# Substitutions in a nanobody against a RidA family protein

The site on this bacterial RidA family protein posed a problem of mixed chemistry. Its loops and helices placed hydrophobic methionine, valine and leucine side chains among polar groups and charges of both signs. A binder had to cover the greasy patches without leaving their polar neighbours stripped of water and short of hydrogen bonds.

Target sequence: MAVDRLDPATLASPVMNLYSQVAIASPGSRLVAIAGQVALDARGALVGEGDLGAQAEQAFRNLRAGLEAAGGTPADLLKYTIHVVDSDPSMIGPVFEAARRAFDGELPLVPSTWLGVAALGLPEWLIEVDGLASVD

Starting nanobody (VHH), the first lead: EVQLVESGGGLVQAGGSLRLSCAASGFTDSRPVFYWYRQAPGKEREWVAAIDYDGYTLYADSVKGRFTISRDNSKNTVYLQMNSLKPEDTAVYYCNVGVYKGGYYSTDYWGQGTQVTVSS

The predicted pose of the binder on its target:
Amino acid sequence: MAVDRLDPATLASPVMNLYSQVAIASPGSRLVAIAGQVALDARGALVGEGDLGAQAEQAFRNLRAGLEAAGGTPADLLKYTIHVVDSDPSMIGPVFEAARRAFDGELPLVPSTWLGVAALGLPEWLIEVDGLASVD
Amino acid sequence: EVQLVESGGGLVQAGGSLRLSCAASGFTDSRPVFYWYRQAPGKEREWVAAIDYDGYTLYADSVKGRFTISRDNSKNTVYLQMNSLKPEDTAVYYCNVGVYKGGYYSTDYWGQGTQVTVSS
Repeated sequence: MAVDRLDPATLASPVMNLYSQVAIASPGSRLVAIAGQVALDARGALVGEGDLGAQAEQAFRNLRAGLEAAGGTPADLLKYTIHVVDSDPSMIGPVFEAARRAFDGELPLVPSTWLGVAALGLPEWLIEVDGLASVD
Repeated sequence: EVQLVESGGGLVQAGGSLRLSCAASGFTDSRPVFYWYRQAPGKEREWVAAIDYDGYTLYADSVKGRFTISRDNSKNTVYLQMNSLKPEDTAVYYCNVGVYKGGYYSTDYWGQGTQVTVSS
């Protein structure tokens, strides 16, 4: 059962077509929360030190891995939040390009929030992505 | 089939200007998002600018204030006005679009590129 997504006329059209305005879980699905993912691989090593694009790709791969561990697929995403250290609008393109690579070229359009932050848990972490999903 | 055809590249002296065009066809999505990328010899392809279907624009820091992306909605044509060109702007410039086609949103549609060469 796929998550329903809509862009109601009472809200602005999604900027840059990078997200959906609303996502609705199917009745009876399980709500899945995925912790904030930084660019650590499965052994805890940082991937892409000093490289926002490489860190973004790893963080989104980790988000996808959390979905899969819960029995979900990218289509089950309800929302994700992107936290970027010292955010600048020029970073939006590279980060979403990396996210598309992490999702094998088919990034789902779901509700998302982009936040600029002063720092994450360690100074070498440039991006952190958390998410919610609805898995049957 | 989605097609993107870039034009307008050429040789120009530093400080000069060029205007690139990208003609897009083969999709019916009412919300296309257009991108310009560039790739210098031996370097990775890098994002330059983007414009969405409502005219919202984004720029890489390296070109902000010098380049202007614009579009003609009636023709599915996107332009990149490049002013105050520098030798480091020398690259092949690629047009890229994100659209819905066949029920999927994808940005895997690229033109063949147009060469821009800036001499000092």

All structures and outcomes here were predicted by a model, and experiments might show something different. Residues are numbered sequentially along each chain, not by an antibody scheme.

## Step 1: V33T + Y59G

Binder V33, in CDR1, lay against target M16 and N17, while Y59 in CDR2 grazed target S90. The pair was predicted to destabilize the complex and was dropped.

The model could not place the variant reliably. Threonine may have put a hydroxyl where a nonpolar group was preferred, or glycine may have loosened CDR2.

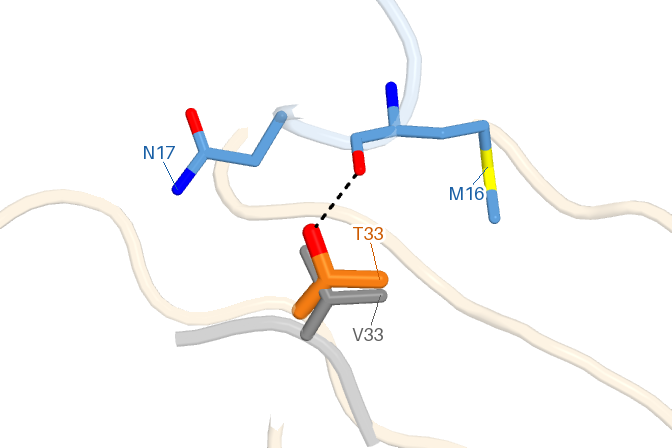
Binder V33T beside target M16 and N17, with the old side chain gray, the new one orange and target residues blue. Here and below, any dashes link polar atoms that lie close in one sampled model; the text follows the consensus of the predictions, so the two can differ.

## Step 2: L58I + Y105H

Binder L58, in CDR2, contacted target M16, and Y105 in CDR3 rested on target N17 and L109. By the model, this variant was less likely to bind, so the lead stood.

No dependable pose emerged. Isoleucine branches nearer the backbone than leucine and might have fitted the methionine less well, but its effect could not be separated from the histidine's.

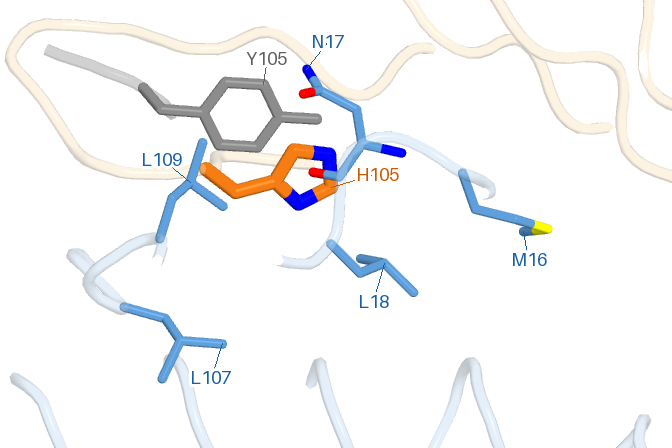
Binder Y105H with target N17, L18 and L109.

## Step 3: V33F + Y53E

Binder V33 touched target M16 and N17. Y53, in CDR2, met target S13 and N17 and hydrogen-bonded to the backbone of P14. Together the substitutions were predicted to destabilize the complex, and neither was kept.

The new geometry was uncertain. Phenylalanine may have crowded the target loop, and glutamate would have given up the tyrosine's broad ring.

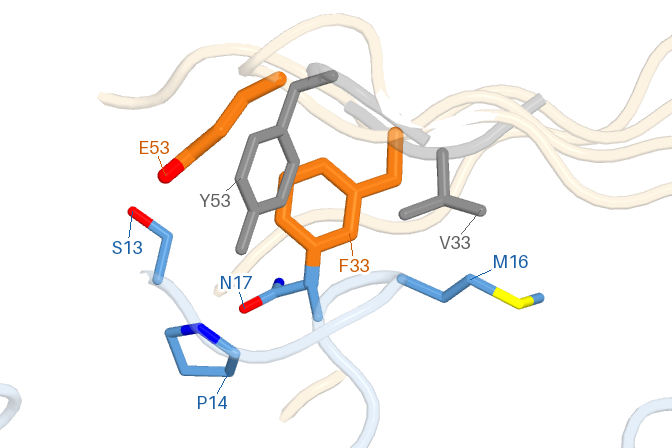
Binder V33F + Y53E with target S13, P14, M16 and N17.

## Step 4: R31K + Y59T

Binder R31, in CDR1, formed a salt bridge with target D7, lay against P14 and N17, and hydrogen-bonded to N17. Binder Y59 only brushed target S90. The model rated the variant less likely to bind than the current lead, which remained.

There was no trustworthy structure to inspect. Lysine keeps arginine's charge but has less reach and hydrogen-bonding capacity, which may have mattered, as may the loss of the tyrosine.

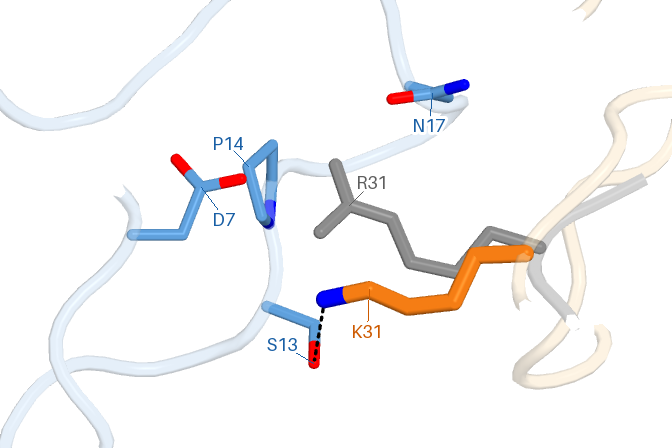
Binder R31K with target D7, S13, P14 and N17.

## Step 5: R31K + T107N

The same arginine substitution was paired with one at CDR3 residue T107, which touched and hydrogen-bonded to target R100. This combination was also predicted to destabilize the complex and was discarded.

Again the pose was unresolved. Its presence in both pairs made R31K a suspect, but it was never tested alone.

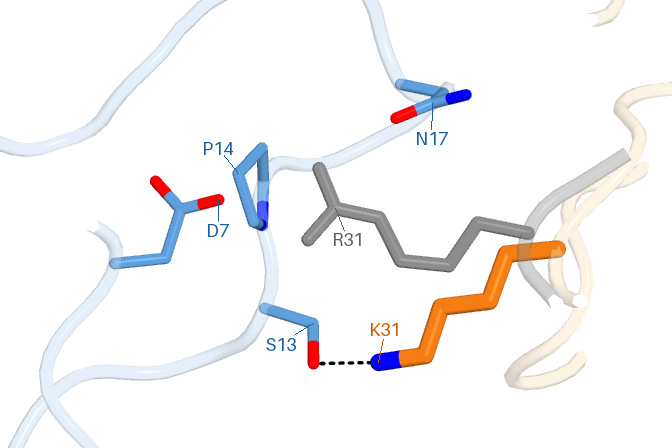
Binder R31K near target D7, S13, P14 and N17.

## Step 6: Y56H

Binder Y56, in CDR2, covered target V15 and M16. Histidine here was predicted to stabilize the complex, and the variant became the current lead.

H56 retained only the V15 contact, and binder L58 reached target P89. Binder R31 gave up its salt bridge to target D7, its packing with P14 and its side-chain hydrogen bond to N17, instead bonding to S13 and, through its backbone, to N17. The smaller ring may have let the nanobody settle differently. Even a single substitution can rearrange contacts well beyond its own position.

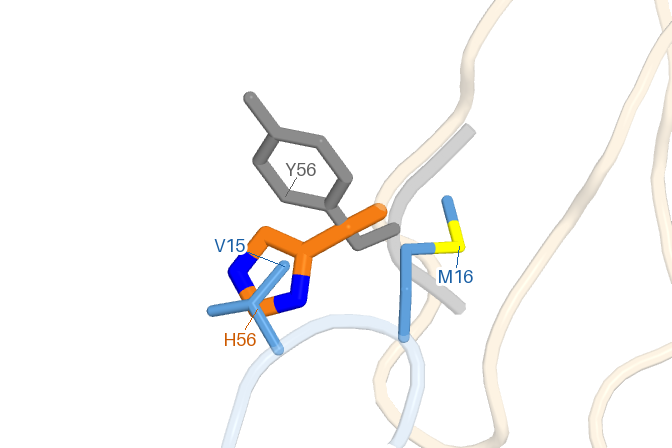
Binder Y56H with target V15 and M16.

## Step 7: P32I + Y100N

Binder P32, in CDR1, had no persistent contact with the target, whereas Y100 in CDR3 leaned on target L109. The double variant was more likely to bind, by the model, and both substitutions were carried forward.

I32 likewise made no lasting contact, and N100 still met target L109. Binder G103 gained a backbone-to-backbone hydrogen bond with that leucine, binder Y104 reached target L107, and framework D61 bonded to target S90. A smaller residue at position 100 perhaps let CDR3 approach more closely, although replacing the proline could have helped indirectly.

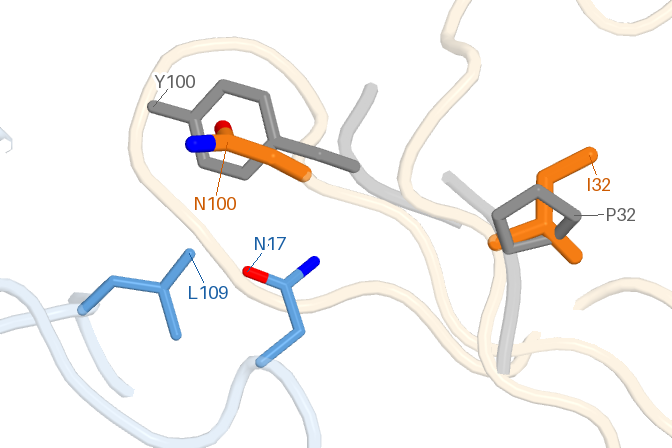
Binder P32I + Y100N with target N17 and L109.

## Step 8: G103F + Y105L

In CDR3, G103 held its backbone bond to target L109, and Y105 by now touched target N17, L18, R100 and L109. The model predicted that the pair would stabilize the complex, making this the current lead.

F103 preserved the backbone bond and added packing against target R5, while L105 contacted only L109. Binder N100 gained a hydrogen bond to target N17, and framework W47 and D61 lost their contacts with target S90. Aromatic rings often lie favorably against arginine, and leucine may have left room for the asparagines to meet, but neither contribution was isolated.

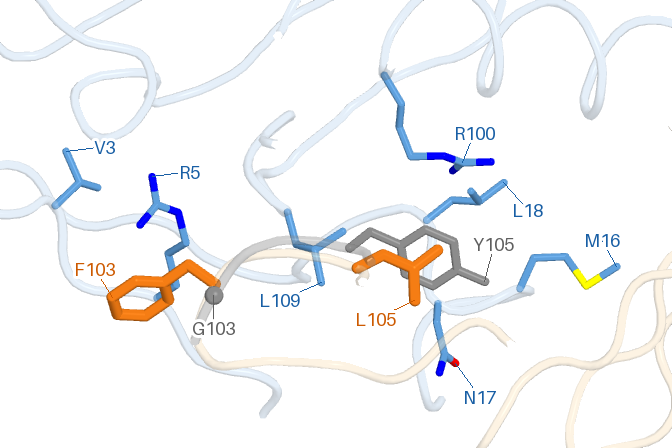
Binder G103F + Y105L with target R5, N17, L18, R100 and L109.

## Step 9: R31N

Binder R31 hydrogen-bonded to target S13 and, by its backbone, to N17. Asparagine left the predicted stability essentially unchanged, and the lead kept its arginine.

N31 retained the backbone bond and directed its side chain to target N17 instead of S13. Binder N100 lost its bond to N17, and Y104 lost contact with target L107 and P108. Gains and losses apparently balanced, suggesting that this lead did not need a positive charge at position 31.

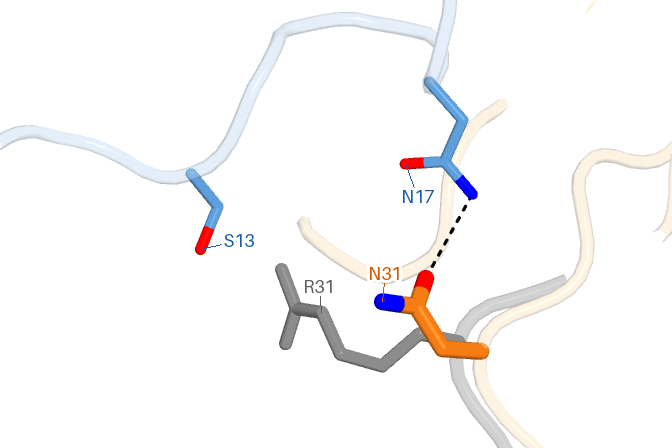
Binder R31N with target S13 and N17.

## Step 10: D52A + Y59W

Binder D52, in CDR2, lay against target M16 and hydrogen-bonded to its backbone, while Y59 skimmed target S90. These substitutions were predicted to destabilize the complex greatly and were rejected.

The model found no convincing arrangement. Alanine cannot accept a side-chain hydrogen bond, so an anchor on the target loop was plausibly lost, though the bulky tryptophan could also have interfered.

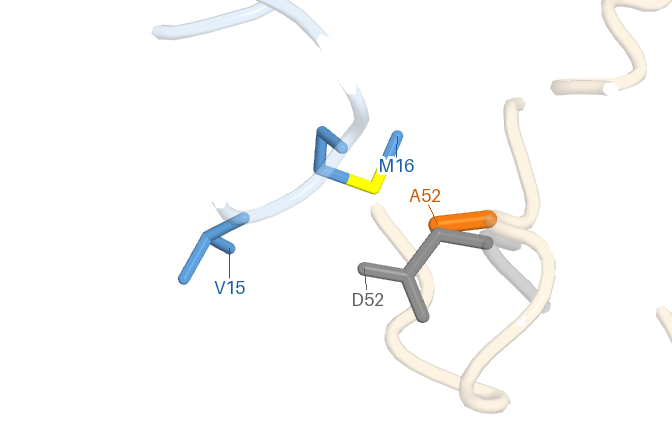
Binder D52A with target V15 and M16.

## Step 11: I51M + D54I

CDR2 residues I51 and D54 made only glancing contact with target M16 and S13, respectively. By the model, the variant was much less likely to bind, leaving the lead in place.

M51 remained marginal and I54 had no steady partner. Binder Y53 gained a bond to target S13, and binder L105 reached N17. However, binder R31 and N100 lost their bonds to target S13 and N17, and Y104 left target L107. These shifts did not readily explain so large an effect; CDR2's own shape may have suffered.

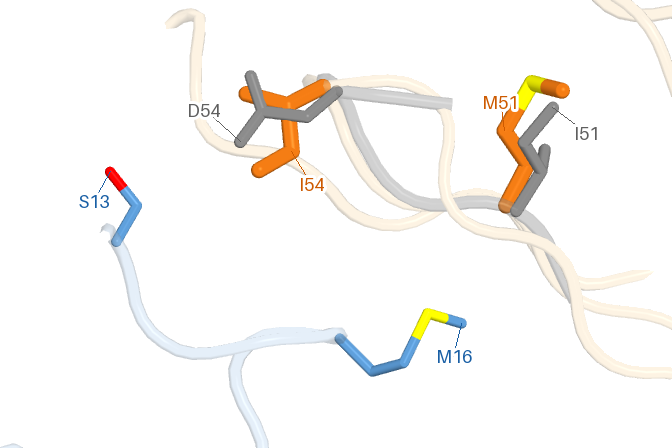
Binder I51M + D54I with target S13 and M16.

## Step 12: Y104W + T107Y

Binder Y104 lay along target E106, L107 and P108, and binder T107 touched target R100. Enlarging both was predicted to destabilize the complex, so the lead was retained.

W104 kept those contacts and added target P74, while Y107 still met R100. Binder N100 lost its hydrogen bond to target N17. The extra bulk may have nudged CDR3 out of position, costing more than the added packing returned.

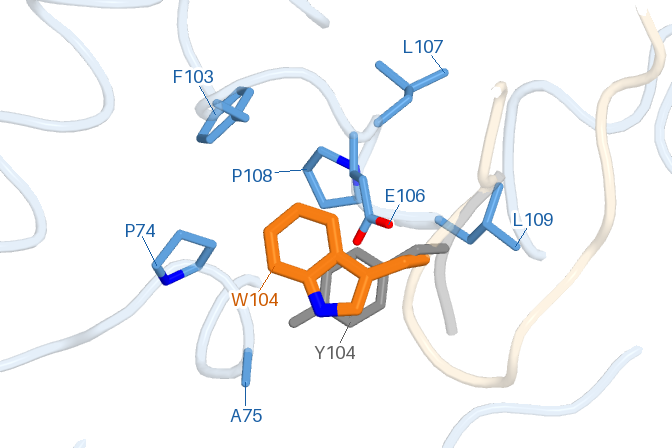
Binder Y104W with target P74, E106, L107 and P108.

## Step 13: L58Y + T107Q

Binder L58 now nestled against target M16 and I92, with binder T107 on target R100. The model judged this variant far less likely to bind, and it was set aside.

Its contacts could not be assigned reliably. Tyrosine may have been too large and polar for the leucine's hydrophobic patch, with an unknown contribution from the glutamine.

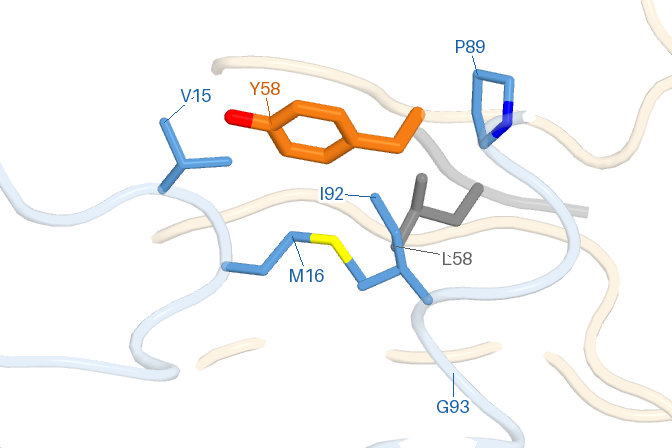
Binder L58Y with target M16, P89 and I92.

## Step 14: Y35D + L58S

Binder Y35, in CDR1, lightly touched target M16 and R100, while L58 contacted target M16 and I92. The pair was predicted to destabilize the complex severely, and the lead did not change.

No credible pose resulted. Serine would have removed most of the leucine's nonpolar surface, and aspartate might have put a poorly solvated charge near the methionine.

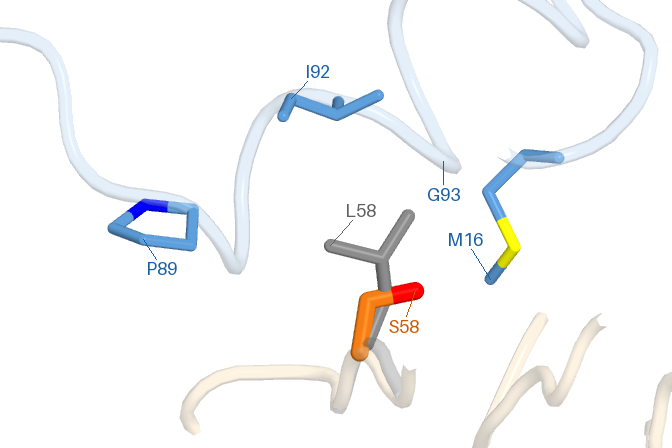
Binder L58S, laid onto the earlier design's pose, with target M16, P89, I92 and G93.

## Step 15: T57R + L58N

Binder T57, in CDR2, sat at the fringe of target M16, and L58 spanned target M16 and I92. This variant was much less likely to bind, according to the model, and was not adopted.

R57 stayed peripheral. N58 left both hydrophobic partners to touch target P89 and hydrogen-bond to its backbone. Binder W47 and D61 regained target S90, and binder F103 reached target P74. The new contacts seemingly could not replace the leucine's packing, although the arginine may have shared the blame.

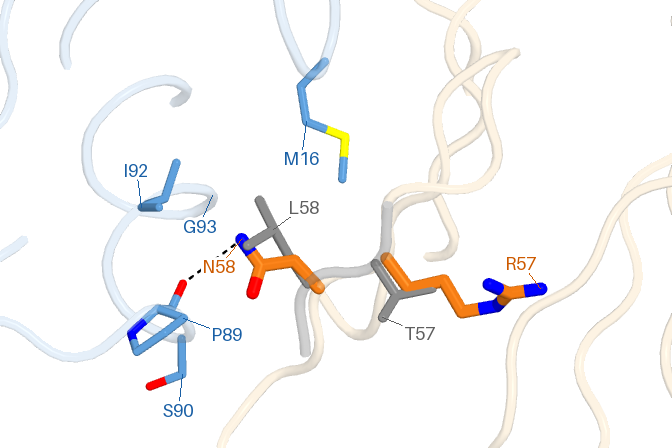
Binder T57R + L58N with target M16, P89, S90 and I92.

## The design with P32I + Y56H + Y100N + G103F + Y105L

The best design overall was the lead from step 8: EVQLVESGGGLVQAGGSLRLSCAASGFTDSRIVFYWYRQAPGKEREWVAAIDYDGHTLYADSVKGRFTISRDNSKNTVYLQMNSLKPEDTAVYYCNVGVNKGFYLSTDYWGQGTQVTVSS

By the model, it was far more likely to bind than the starting nanobody, although confidence in its interface was only moderate.

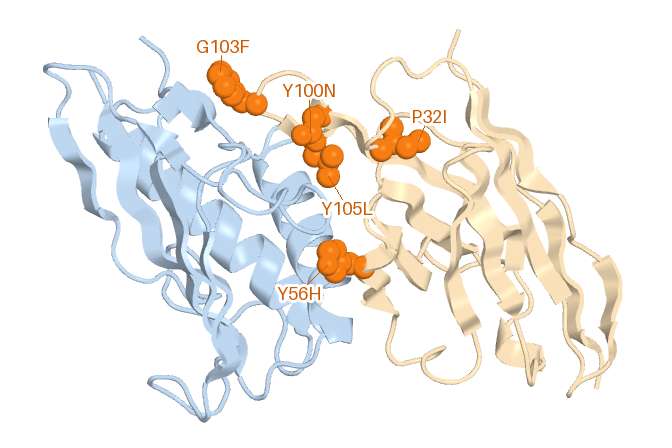
The whole final complex, with the target pale blue, the binder pale orange and side chains that differ from the start as orange spheres.

## What this target wants from a binder

The predictions favored nonpolar cover for target M16, supplied by binder V33, A50 and L58, alongside a hydrogen-bond acceptor at D52 and histidine rather than tyrosine at position 56. Position 31 accepted either arginine or asparagine in the final lead. The framework also took part, with Y37 against target E97, W47 against G93 and P94, and K64 in a salt bridge with D88.

In CDR3, the favored combination had a small polar N100 bonding to target N17, aromatic F103 and Y104 against target R5 and E106 to P108, and compact L105 and T107 against target L109 and R100. A backbone hydrogen bond tied this loop to target L109.

Every unfavorable variant carried paired substitutions, so individual blame remained uncertain. With that limit, the predictions argued against replacing binder V33, enlarging positions 104 and 107 together, or treating lightly contacting CDR2 residues as free to change. They weighed especially heavily against variants that removed the acceptor at D52 or put a polar group in place of L58.